# An antibody Fv against a macrophage migration inhibitory factor family protein

The binder covers two adjoining surfaces of this Bacillota protein: neighbouring helices beneath the light chain, and a patch of aromatic and acidic residues beneath the heavy chain. All structures and outcomes here are computed, and none is confirmed by experiment.

Target: MPQIIIKGMKKQDIKTISKGLVDELQQIIGCPRDYFTIEAVESAFILDGEEVAGTPFVQVNWFDRGQEVQDKAAMAIDECIRRVGYPQIDVFFLVLEESKYYENGKHY

Starting design: VH: QVQLVQSGAEVKKPGASVKVSCKASGYTFTDAHMHWVRQAPGQGLEWMGYISRHRGYTSYHQNFKDRVTMTRDTSISTAYMELSRLRSDDTAVYYCARPGPEDIYTPLMAIWGQGTTVTVSS VL: DIVMSQSPSSLSASVGDRVTITCKSSQSLTGKYAVYILLAWYQQKPGKSPKLLIYWADTLESGVPDRFSGSGSGTDFTLTISSLQPEDFATYYCQQLFTGYTFGQGTKLEIK

Structure prediction before any mutation:
């Protein structure tokens, strides 16, 4: 149940990469494509009192599949975002615990 | 142990609809995708679509998307497949299938219902 | 749709034979960073539901005898039975689980 939360990218660019990214992540993480959610978050970036252009910051909330799978997922995300013109990309993973994740009032 | 028990055989006339049920036991219904696969007499397996564990999203094969509806009732752990505007070449055994309980992330068809024979004849 | 093509369509063999069934996809099932090859093999006997044998192209389902094995990558996949047993005469299907979940047309394995 990977959740992909993206800041610092245009919504249209996220739409452009979304199908191809999930195509890749399915075979990296081993989840069906509809397990993936992608959220585009509108944000403003501030540097020393000025609003600046954001840089992609990608948070992945997931049930852990180990470091090797994580590294490959990060590389796939980086490449997909880079292809639409973002030269600086941060990717961050948060591990979900089944007992702490609730769907419709019931945890995993 | 997860078990899938399907509704009984159906005989239908062309132009009618059929609704096949698939009841799951052993685990909560929301923990797994439910796939539907059919097999015409003497022929191979044909994937029809699935209803996902998340939010009940559906994905249908192009050959069925305008005639099939897949639904679920999580309160009774039951999935449904309805095929409308039946024709004689819809005569087949219809199966439900889902991933095993230990690997809810993988879209494998590890557990199958017993099949439901639908016969469409004038 | 990803088209899955099996070869041969039917096969006659004797108990004890080594049997190989192939499956070819119309597009690669292996991406640059792939960890899981989303390809499965099923056995079906007449009047019965299909039984999952192999998933992720090469991983044996629990309870399946080790005479069954799978291999392959890209577009070319094989199911091998190392020493055929009387209970192995059945129809075998491959399936891609990448998108559209399409099956091969089946390979019928008959006793010689």
């Amino acid at each position: 149940m990977p959740q992909i939360i993206i800041k610092g990218m245009k919504k249209q660019d996220i739409k452009t990469i979304s199908k191809g990214l999930v195509d890749e992540l399915q075979q990296i993480i081993g989840c069906p494509r509809d397990y993936f959610t992608i959220e585009a978050v509108e944000s403003a970036f501030i540097l020393d009192g000025e609003e600046v252009a954001g840089t992609p910051f990608v948070q992945v909330n997931w049930f852990d599949r180990g470091q090797e799978v994580q590294d490959k997922a990060a590389m796939a995300i980086d490449e997909c975002i880079r292809r639409v013109g973002y030269p600086q990309i941060d990717v961050f993973f948060l591990v979900l615990e089944e007992s702490k994740y609730y769907e419709n009032g019931k945890h995993y | 142990q997860v078990q899938l028990v399907q509704s009984g055989a159906e005989v239908k006339k062309p132009g009618a609809s059929v609704k096949v049920s698939c009841k799951a036991s052993g685990y909560t219904f929301t923990d797994a995708h439910m796939h539907w696969v059919r097999q015409a007499p003497g022929q191979g397996l044909e994937w029809m679509g699935y209803i996902s564990r998340h939010r009940g999203y559906t994905s249908y094969h192009q050959n069925f998307k305008d005639r099939v509806t897949m639904t679920r009732d999580t309160s009774i752990s039951t999935a449904y497949m309805e095929l409308s505007r039946l024709r004689s070449d819809d005569t087949a055994v219809y199966y439900c299938a889902r991933p095993g309980p230990e690997d809810i992330y993988t879209p494998l068809m590890a557990i199958w219902g017993q099949g439901t024979t639908v016969t469409v004849s004038s | 749709d990803i088209v899955m093509s099996q070869s041969p369509s039917s096969l006659s063999a004797s108990v004890g034979d080594r049997v190989t069934i192939t499956c070819k996809s119309s597009q690669s099932l292996t991406g640059k960073y792939a960890v899981y090859i989303l390809l499965a093999w099923y056995q079906q006997k007449p009047g019965k539901s299909p039984k999952l044998l192999i998933y992720w192209a090469d991983t044996l389902e629990s309870g399946v005898p080790d005479r069954f094995s799978g291999s392959g990558s890209g577009t070319d996949f094989t199911l091998t039975i190392s020493s055929l047993q009387p209970e192995d005469f059945a129809t075998y299907y491959c399936q891609q689980l990448f998108t559209g979940y399409t099956f091969g047309q089946g390979t019928k394995l008959e006793i010689k």

Binder residues carry H: for heavy or L: for light, and target residues have no prefix. Numbering is sequential along each chain. The baseline is the best design so far, and mutations carry forward only where stated.

## CDR-L1 and CDR-H3

Problem: L:A34 touches Q27, while L:V35 lies against I28, V69 and K72. What is the expected binding outcome of L:A34H + L:V35E?

Solution: Probably diminished binding. Those contacts persist, and the glutamate forms a salt bridge with K72. It also approaches E68, so repulsion may outweigh that gain.

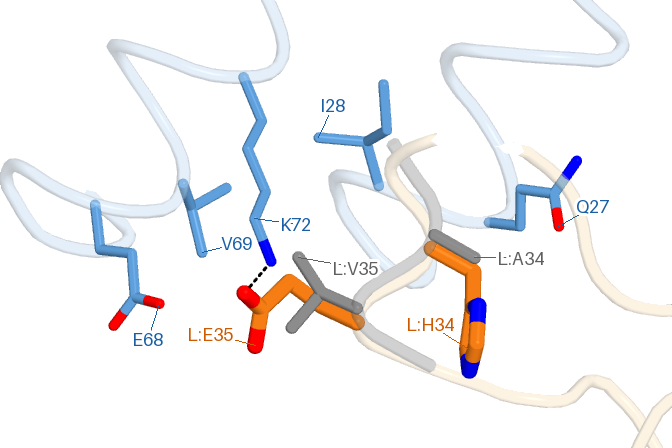
L:A34H + L:V35E near Q27, E68 and K72, with old side chains gray, new ones orange and target residues blue. The close-ups each come from a single predicted structure, whose polar contacts are dashed; the text counts only contacts that most of the models share.

Problem: H:Y105 rests against Y35 and F63, and the L:G31 backbone hydrogen-bonds to Q27. Is H:Y105V + L:G31A predicted to bind more strongly or weakly than the baseline?

Solution: More weakly. Alanine keeps the backbone bond, but valine meets C31 and R65, probably too short to reach the aromatic pair.

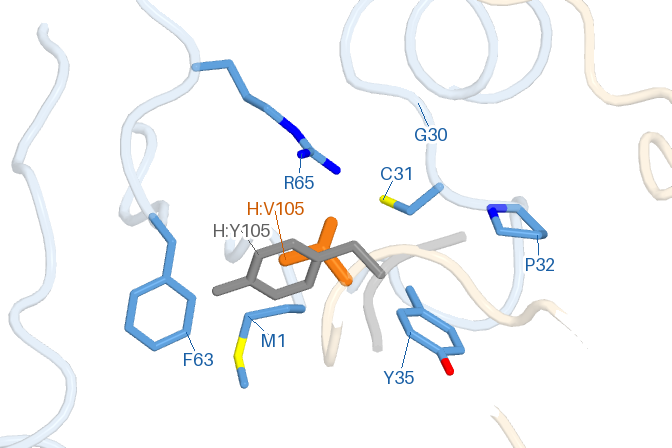
H:Y105V among C31, Y35, F63 and R65.

Problem: L:Y33 covers I28, K72, M75 and A76 and hydrogen-bonds to E79. With H:Y105 again starting against Y35 and F63, what does H:Y105Q + L:Y33L do to the complex's predicted strength?

Solution: Nothing notable. Leucine retains I28, M75 and A76. Glutamine hydrogen-bonds to R65, perhaps offsetting the lost aromatic packing.

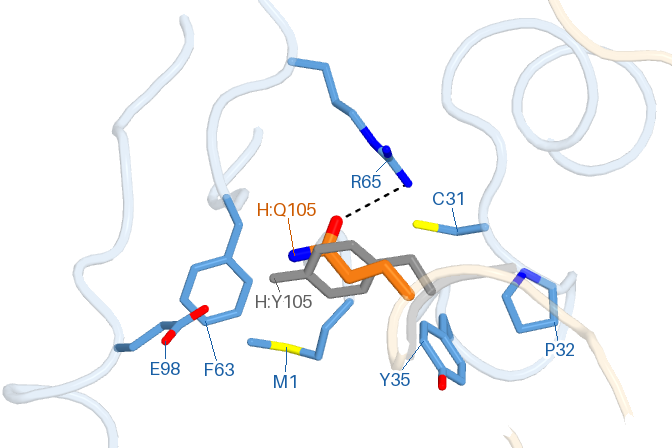
H:Y105Q with Y35, F63 and R65.

## CDR-H2 and the other contact loops

Problem: H:S52 hydrogen-bonds to D34, as L:Y33 does to E79. What binding outcome is expected of H:S52N + L:Y33M?

Solution: Probably unchanged binding. Asparagine still bonds to D34, and methionine covers I28, M75 and A76, suggesting that this hydrophobic patch needs no ring.

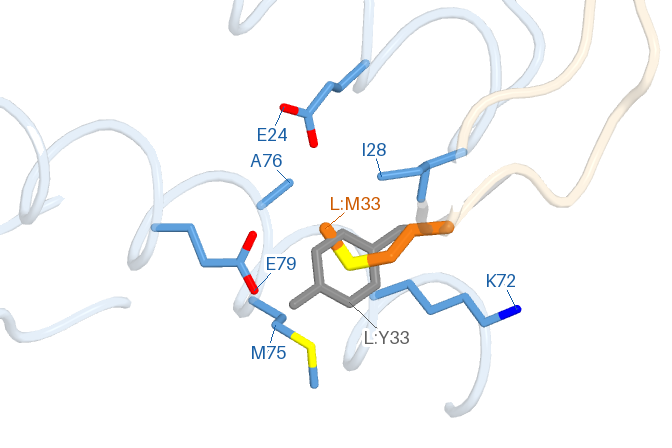
L:Y33M beside I28, M75, A76 and E79.

Problem: H:R55 grazes T37, and H:Y105 contacts Y35 and F63. Is H:R55I + H:Y105L a stronger or weaker predicted binder?

Solution: Neither, about on par with the baseline. Isoleucine finds no lasting partner, while leucine reaches both aromatics, apparently an adequate substitute for tyrosine.

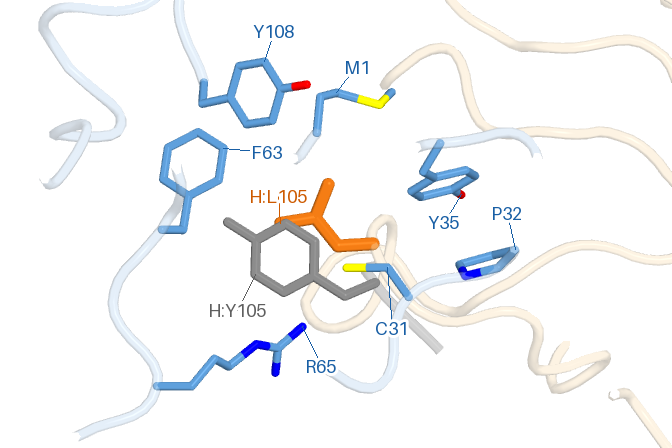
H:Y105L with Y35 and F63.

Problem: L:F98 leans on D23 and Q27, and its backbone bonds to Q26. What does L:F98I do to the modelled strength of the complex?

Solution: Nothing of note. Only the backbone bond remains, so the ring's packing seems dispensable.

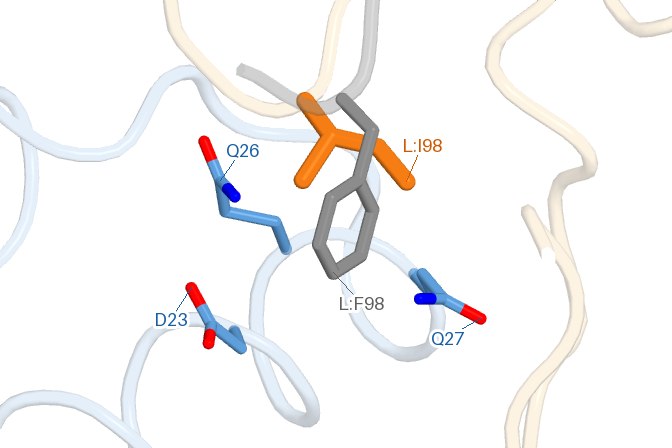
L:F98I near D23, Q26 and Q27.

## Around target D34 and Y35

Problem: H:H54 touches M1 and Y35 and hydrogen-bonds to E103, while H:Y105 meets Y35 and F63. What should we expect of H:H54Y + H:Y105W?

Solution: Probably improved binding, and both mutations enter the baseline. H:Y54 trades the E103 bond for contact with T37, and H:W105 spans M1, Y35, F63 and Y108. Larger rings plausibly bury more surface, though this variant cannot divide the credit.

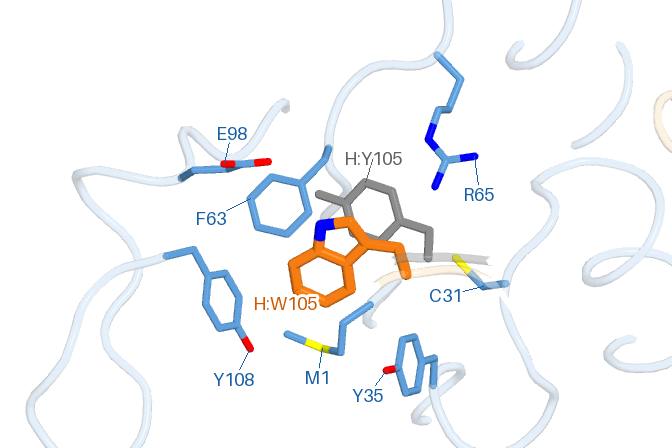
H:Y105W among M1, Y35, F63 and Y108.

Problem: H:H33 sits against P32 and Y35 and hydrogen-bonds to D34 and Y35, while L:Y101 just brushes P32. Is H:H33Y + L:Y101L predicted to be stronger or weaker?

Solution: Far weaker. H:Y33 keeps the packing but loses both bonds, and L:L101 makes no stable contact. A bulky ring may suit this polar site poorly, though the leucine could also be responsible.

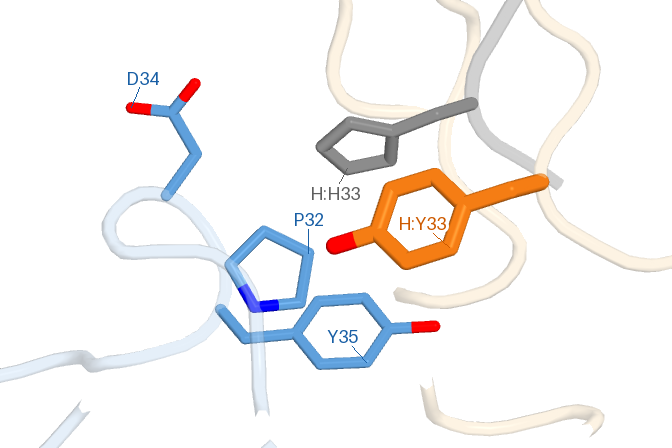
H:H33Y beside P32, D34 and Y35.

Problem: H:Y50 hydrogen-bonds to D34, and L:V35 nestles among I28, V69 and K72. What does H:Y50F + L:V35N do to computed binding strength?

Solution: It weakens it greatly. Phenylalanine lacks the hydroxyl for D34, and H:H33 loses its hydrogen bonds too. Asparagine bonds to K72 but leaves V69. Both the broken network and poorer hydrophobic packing may contribute.

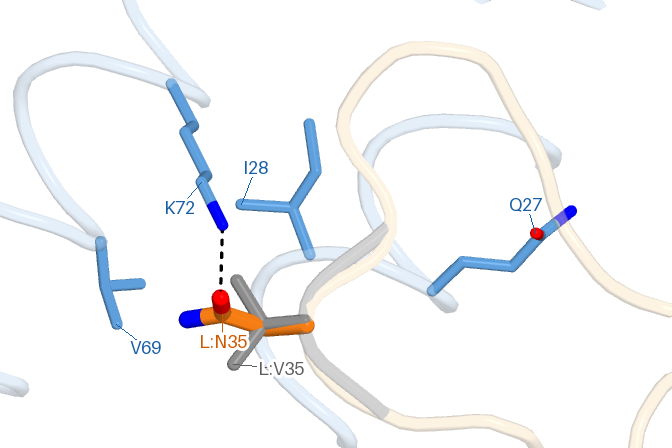
L:V35N with I28, V69 and K72.

Problem: Return to H:H33, in contact with P32, D34 and Y35. What is the expected outcome of H:H33D?

Solution: Probably improved binding, and the mutation is kept. Aspartate touches and hydrogen-bonds to Y35 alone. The contacts do not explain the gain, especially with acidic D34 nearby.

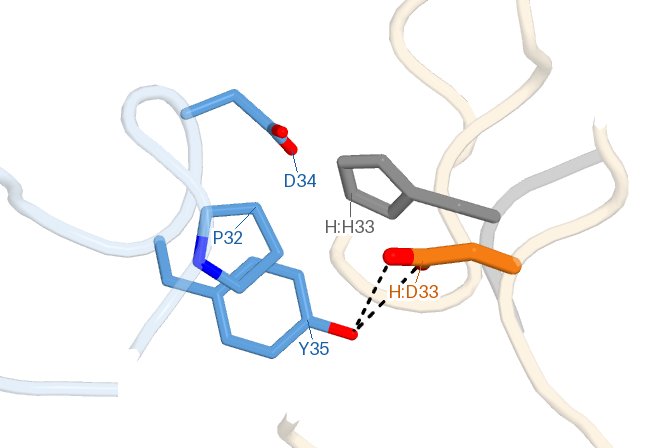
H:H33D beside P32, D34 and Y35.

Problem: H:S52 bonds to D34, while H:R53 forms a salt bridge with E103 and touches Y108. Is H:S52L + H:R53K a stronger or weaker predicted binder?

Solution: Stronger, and both mutations carry forward. Leucine lies across P32, D34 and Y35, and lysine keeps Y108 without the salt bridge. The added packing is a plausible cause, but neither mutation is tested alone.

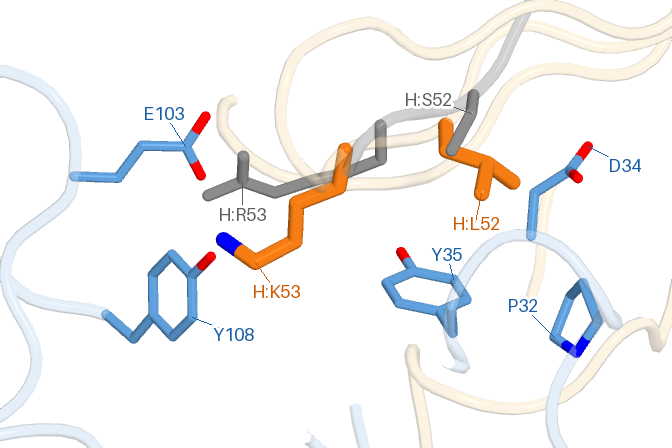
H:S52L + H:R53K with P32, D34, Y35, E103 and Y108.

Problem: H:Y50 now rests on P32 as well as bonding to D34. What does H:Y50N do to the complex's predicted strength?

Solution: It weakens it. Asparagine holds no lasting contact, and H:L52 loses P32. This position probably needs tyrosine's reach.

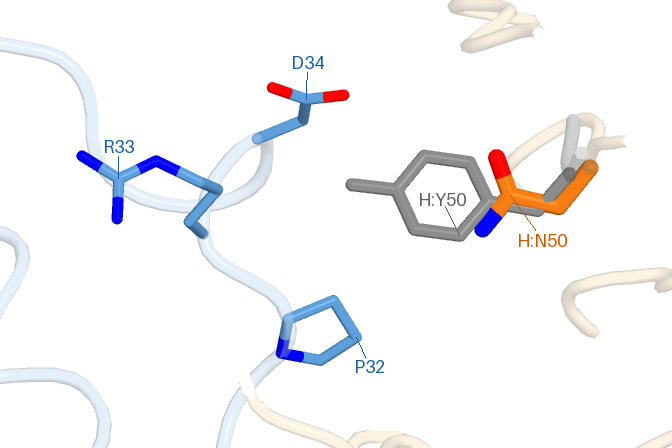
H:Y50N near P32, R33 and D34.

## The aromatic patch and the helices

Problem: H:W105 spans M1, Y35, F63 and Y108 and bonds to E98, while the L:G31 backbone holds Q27. What outcome is expected of H:W105Y + L:G31Y?

Solution: Probably unchanged binding. H:Y105 keeps all those partners except M1, and L:Y31 adds packing against Q27. The changes may cancel, or tryptophan may offer little over tyrosine.

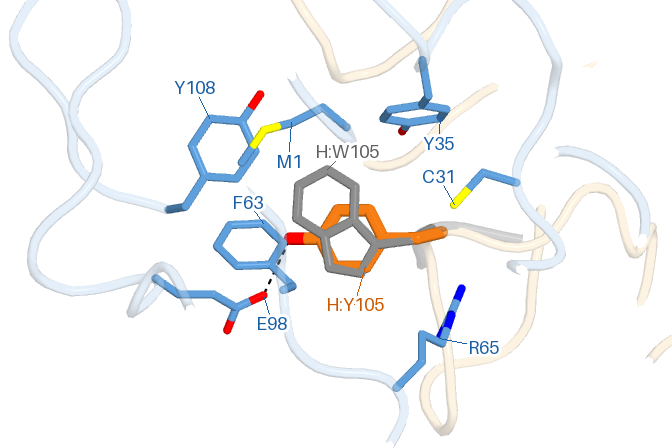
H:W105Y among M1, Y35, F63, E98 and Y108.

Problem: H:Y54 covers M1, Y35 and T37, whereas H:Y57 scarcely reaches D34. Is H:Y54D + H:Y57R predicted to be stronger or weaker?

Solution: Weaker. Arginine bonds to the D34 backbone, but aspartate retains only Y35 and sits near E103. Lost packing and repulsion are likely costs, and the salt bridge from H:D103 to R65 also disappears.

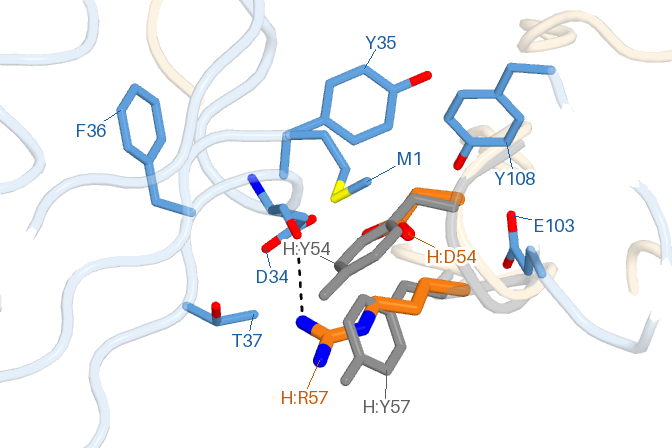
H:Y54D + H:Y57R with M1, D34, Y35, T37 and E103.

Problem: H:L52 contacts P32, D34 and Y35, and L:Y33 covers I28, M75, A76 and E79. What does H:L52R + L:Y33E do to modelled binding?

Solution: It weakens it sharply. Arginine gains a salt bridge with D34 but leaves P32, and glutamate hardly meets the target. Charges probably replace hydrophobic packing poorly at one or both sites.

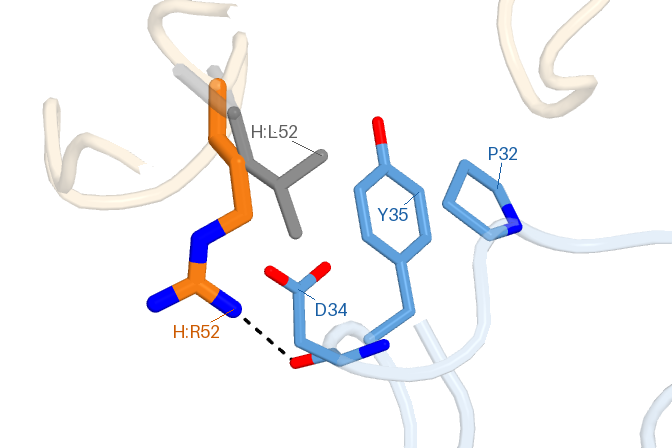
H:L52R beside P32, D34 and Y35.

Problem: Consider H:Y54 again, against M1, Y35 and T37. What is the expected outcome of H:Y54F?

Solution: Probably unchanged binding. Phenylalanine keeps the same partners, suggesting that the ring does the work without the hydroxyl.

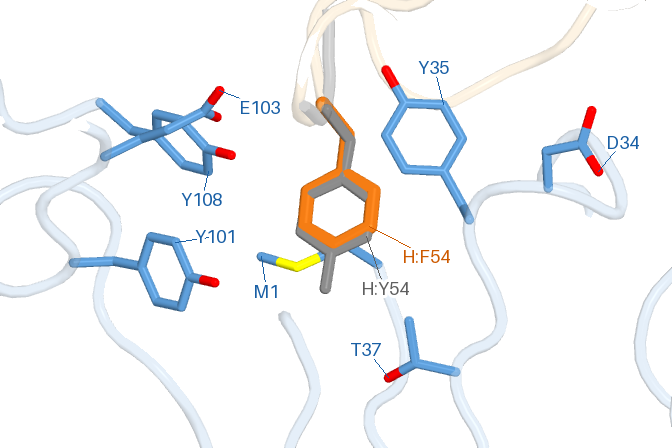
H:Y54F with M1, Y35 and T37.

Problem: L:Y36 lies along I28, I29 and G30, bonding backbone to backbone with Q27, while L:F98 touches D23, Q26 and Q27. Is L:Y36F + L:F98Q a stronger or weaker predicted binder?

Solution: Neither, roughly level with the baseline. L:F36 preserves the contacts, and L:Q98 hydrogen-bonds to Q26, Q27 and the D23 backbone. This polar edge appears tolerant of different side chains.

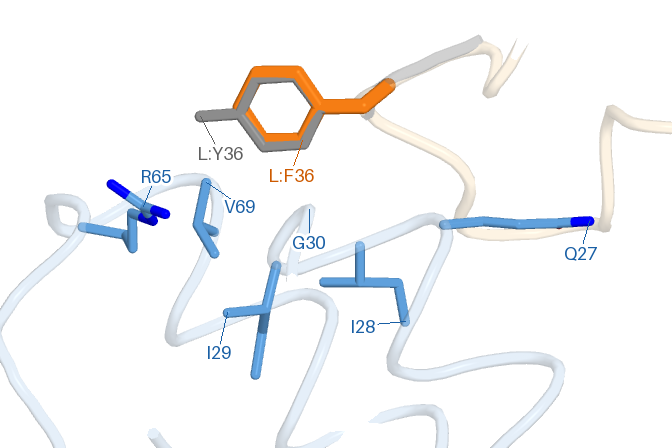
L:Y36F along Q27, I28, I29 and G30.

## The whole interface

The best design carries H:H33D + H:S52L + H:R53K + H:H54Y + H:Y105W. It is predicted to bind far better than the start, with a confidently modelled interface.

Its sequence: VH: QVQLVQSGAEVKKPGASVKVSCKASGYTFTDADMHWVRQAPGQGLEWMGYILKYRGYTSYHQNFKDRVTMTRDTSISTAYMELSRLRSDDTAVYYCARPGPEDIWTPLMAIWGQGTTVTVSS VL: DIVMSQSPSSLSASVGDRVTITCKSSQSLTGKYAVYILLAWYQQKPGKSPKLLIYWADTLESGVPDRFSGSGSGTDFTLTISSLQPEDFATYYCQQLFTGYTFGQGTKLEIK

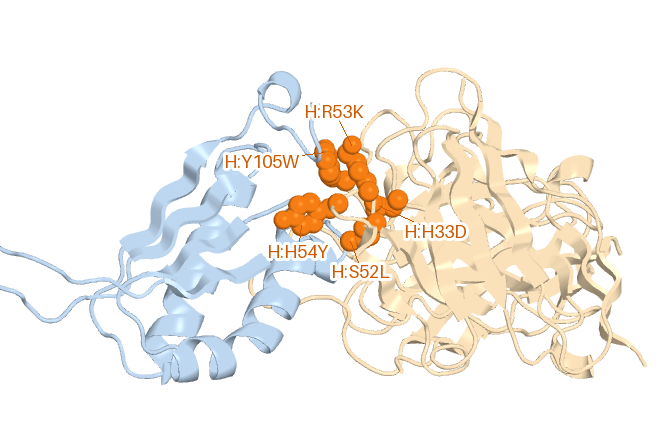
The final complex, with the target pale blue, the binder pale orange and side chains that differ from the start as orange spheres.

What does this target want? Around P32, D34 and Y35, the predictions favor aspartate at H:33, tyrosine at H:50, leucine at H:52 alongside lysine at H:53, and tyrosine or phenylalanine at H:54. At H:105 they favor a large hydrophobic side chain reaching Y35 and F63, although glutamine bonded to R65 is tolerated.

On the helices, they favor backbone hydrogen bonds to Q26 and Q27, with hydrophobic side chains at L:33, L:35 and L:36 around I28. L:98 is permissive.

The clearest thing to avoid is shortening H:Y50. Paired mutations also argue, less directly, against acids at H:54, L:33 or L:35, asparagine at L:35, phenylalanine at H:50, arginine at H:52, tyrosine at H:33 and valine at H:105.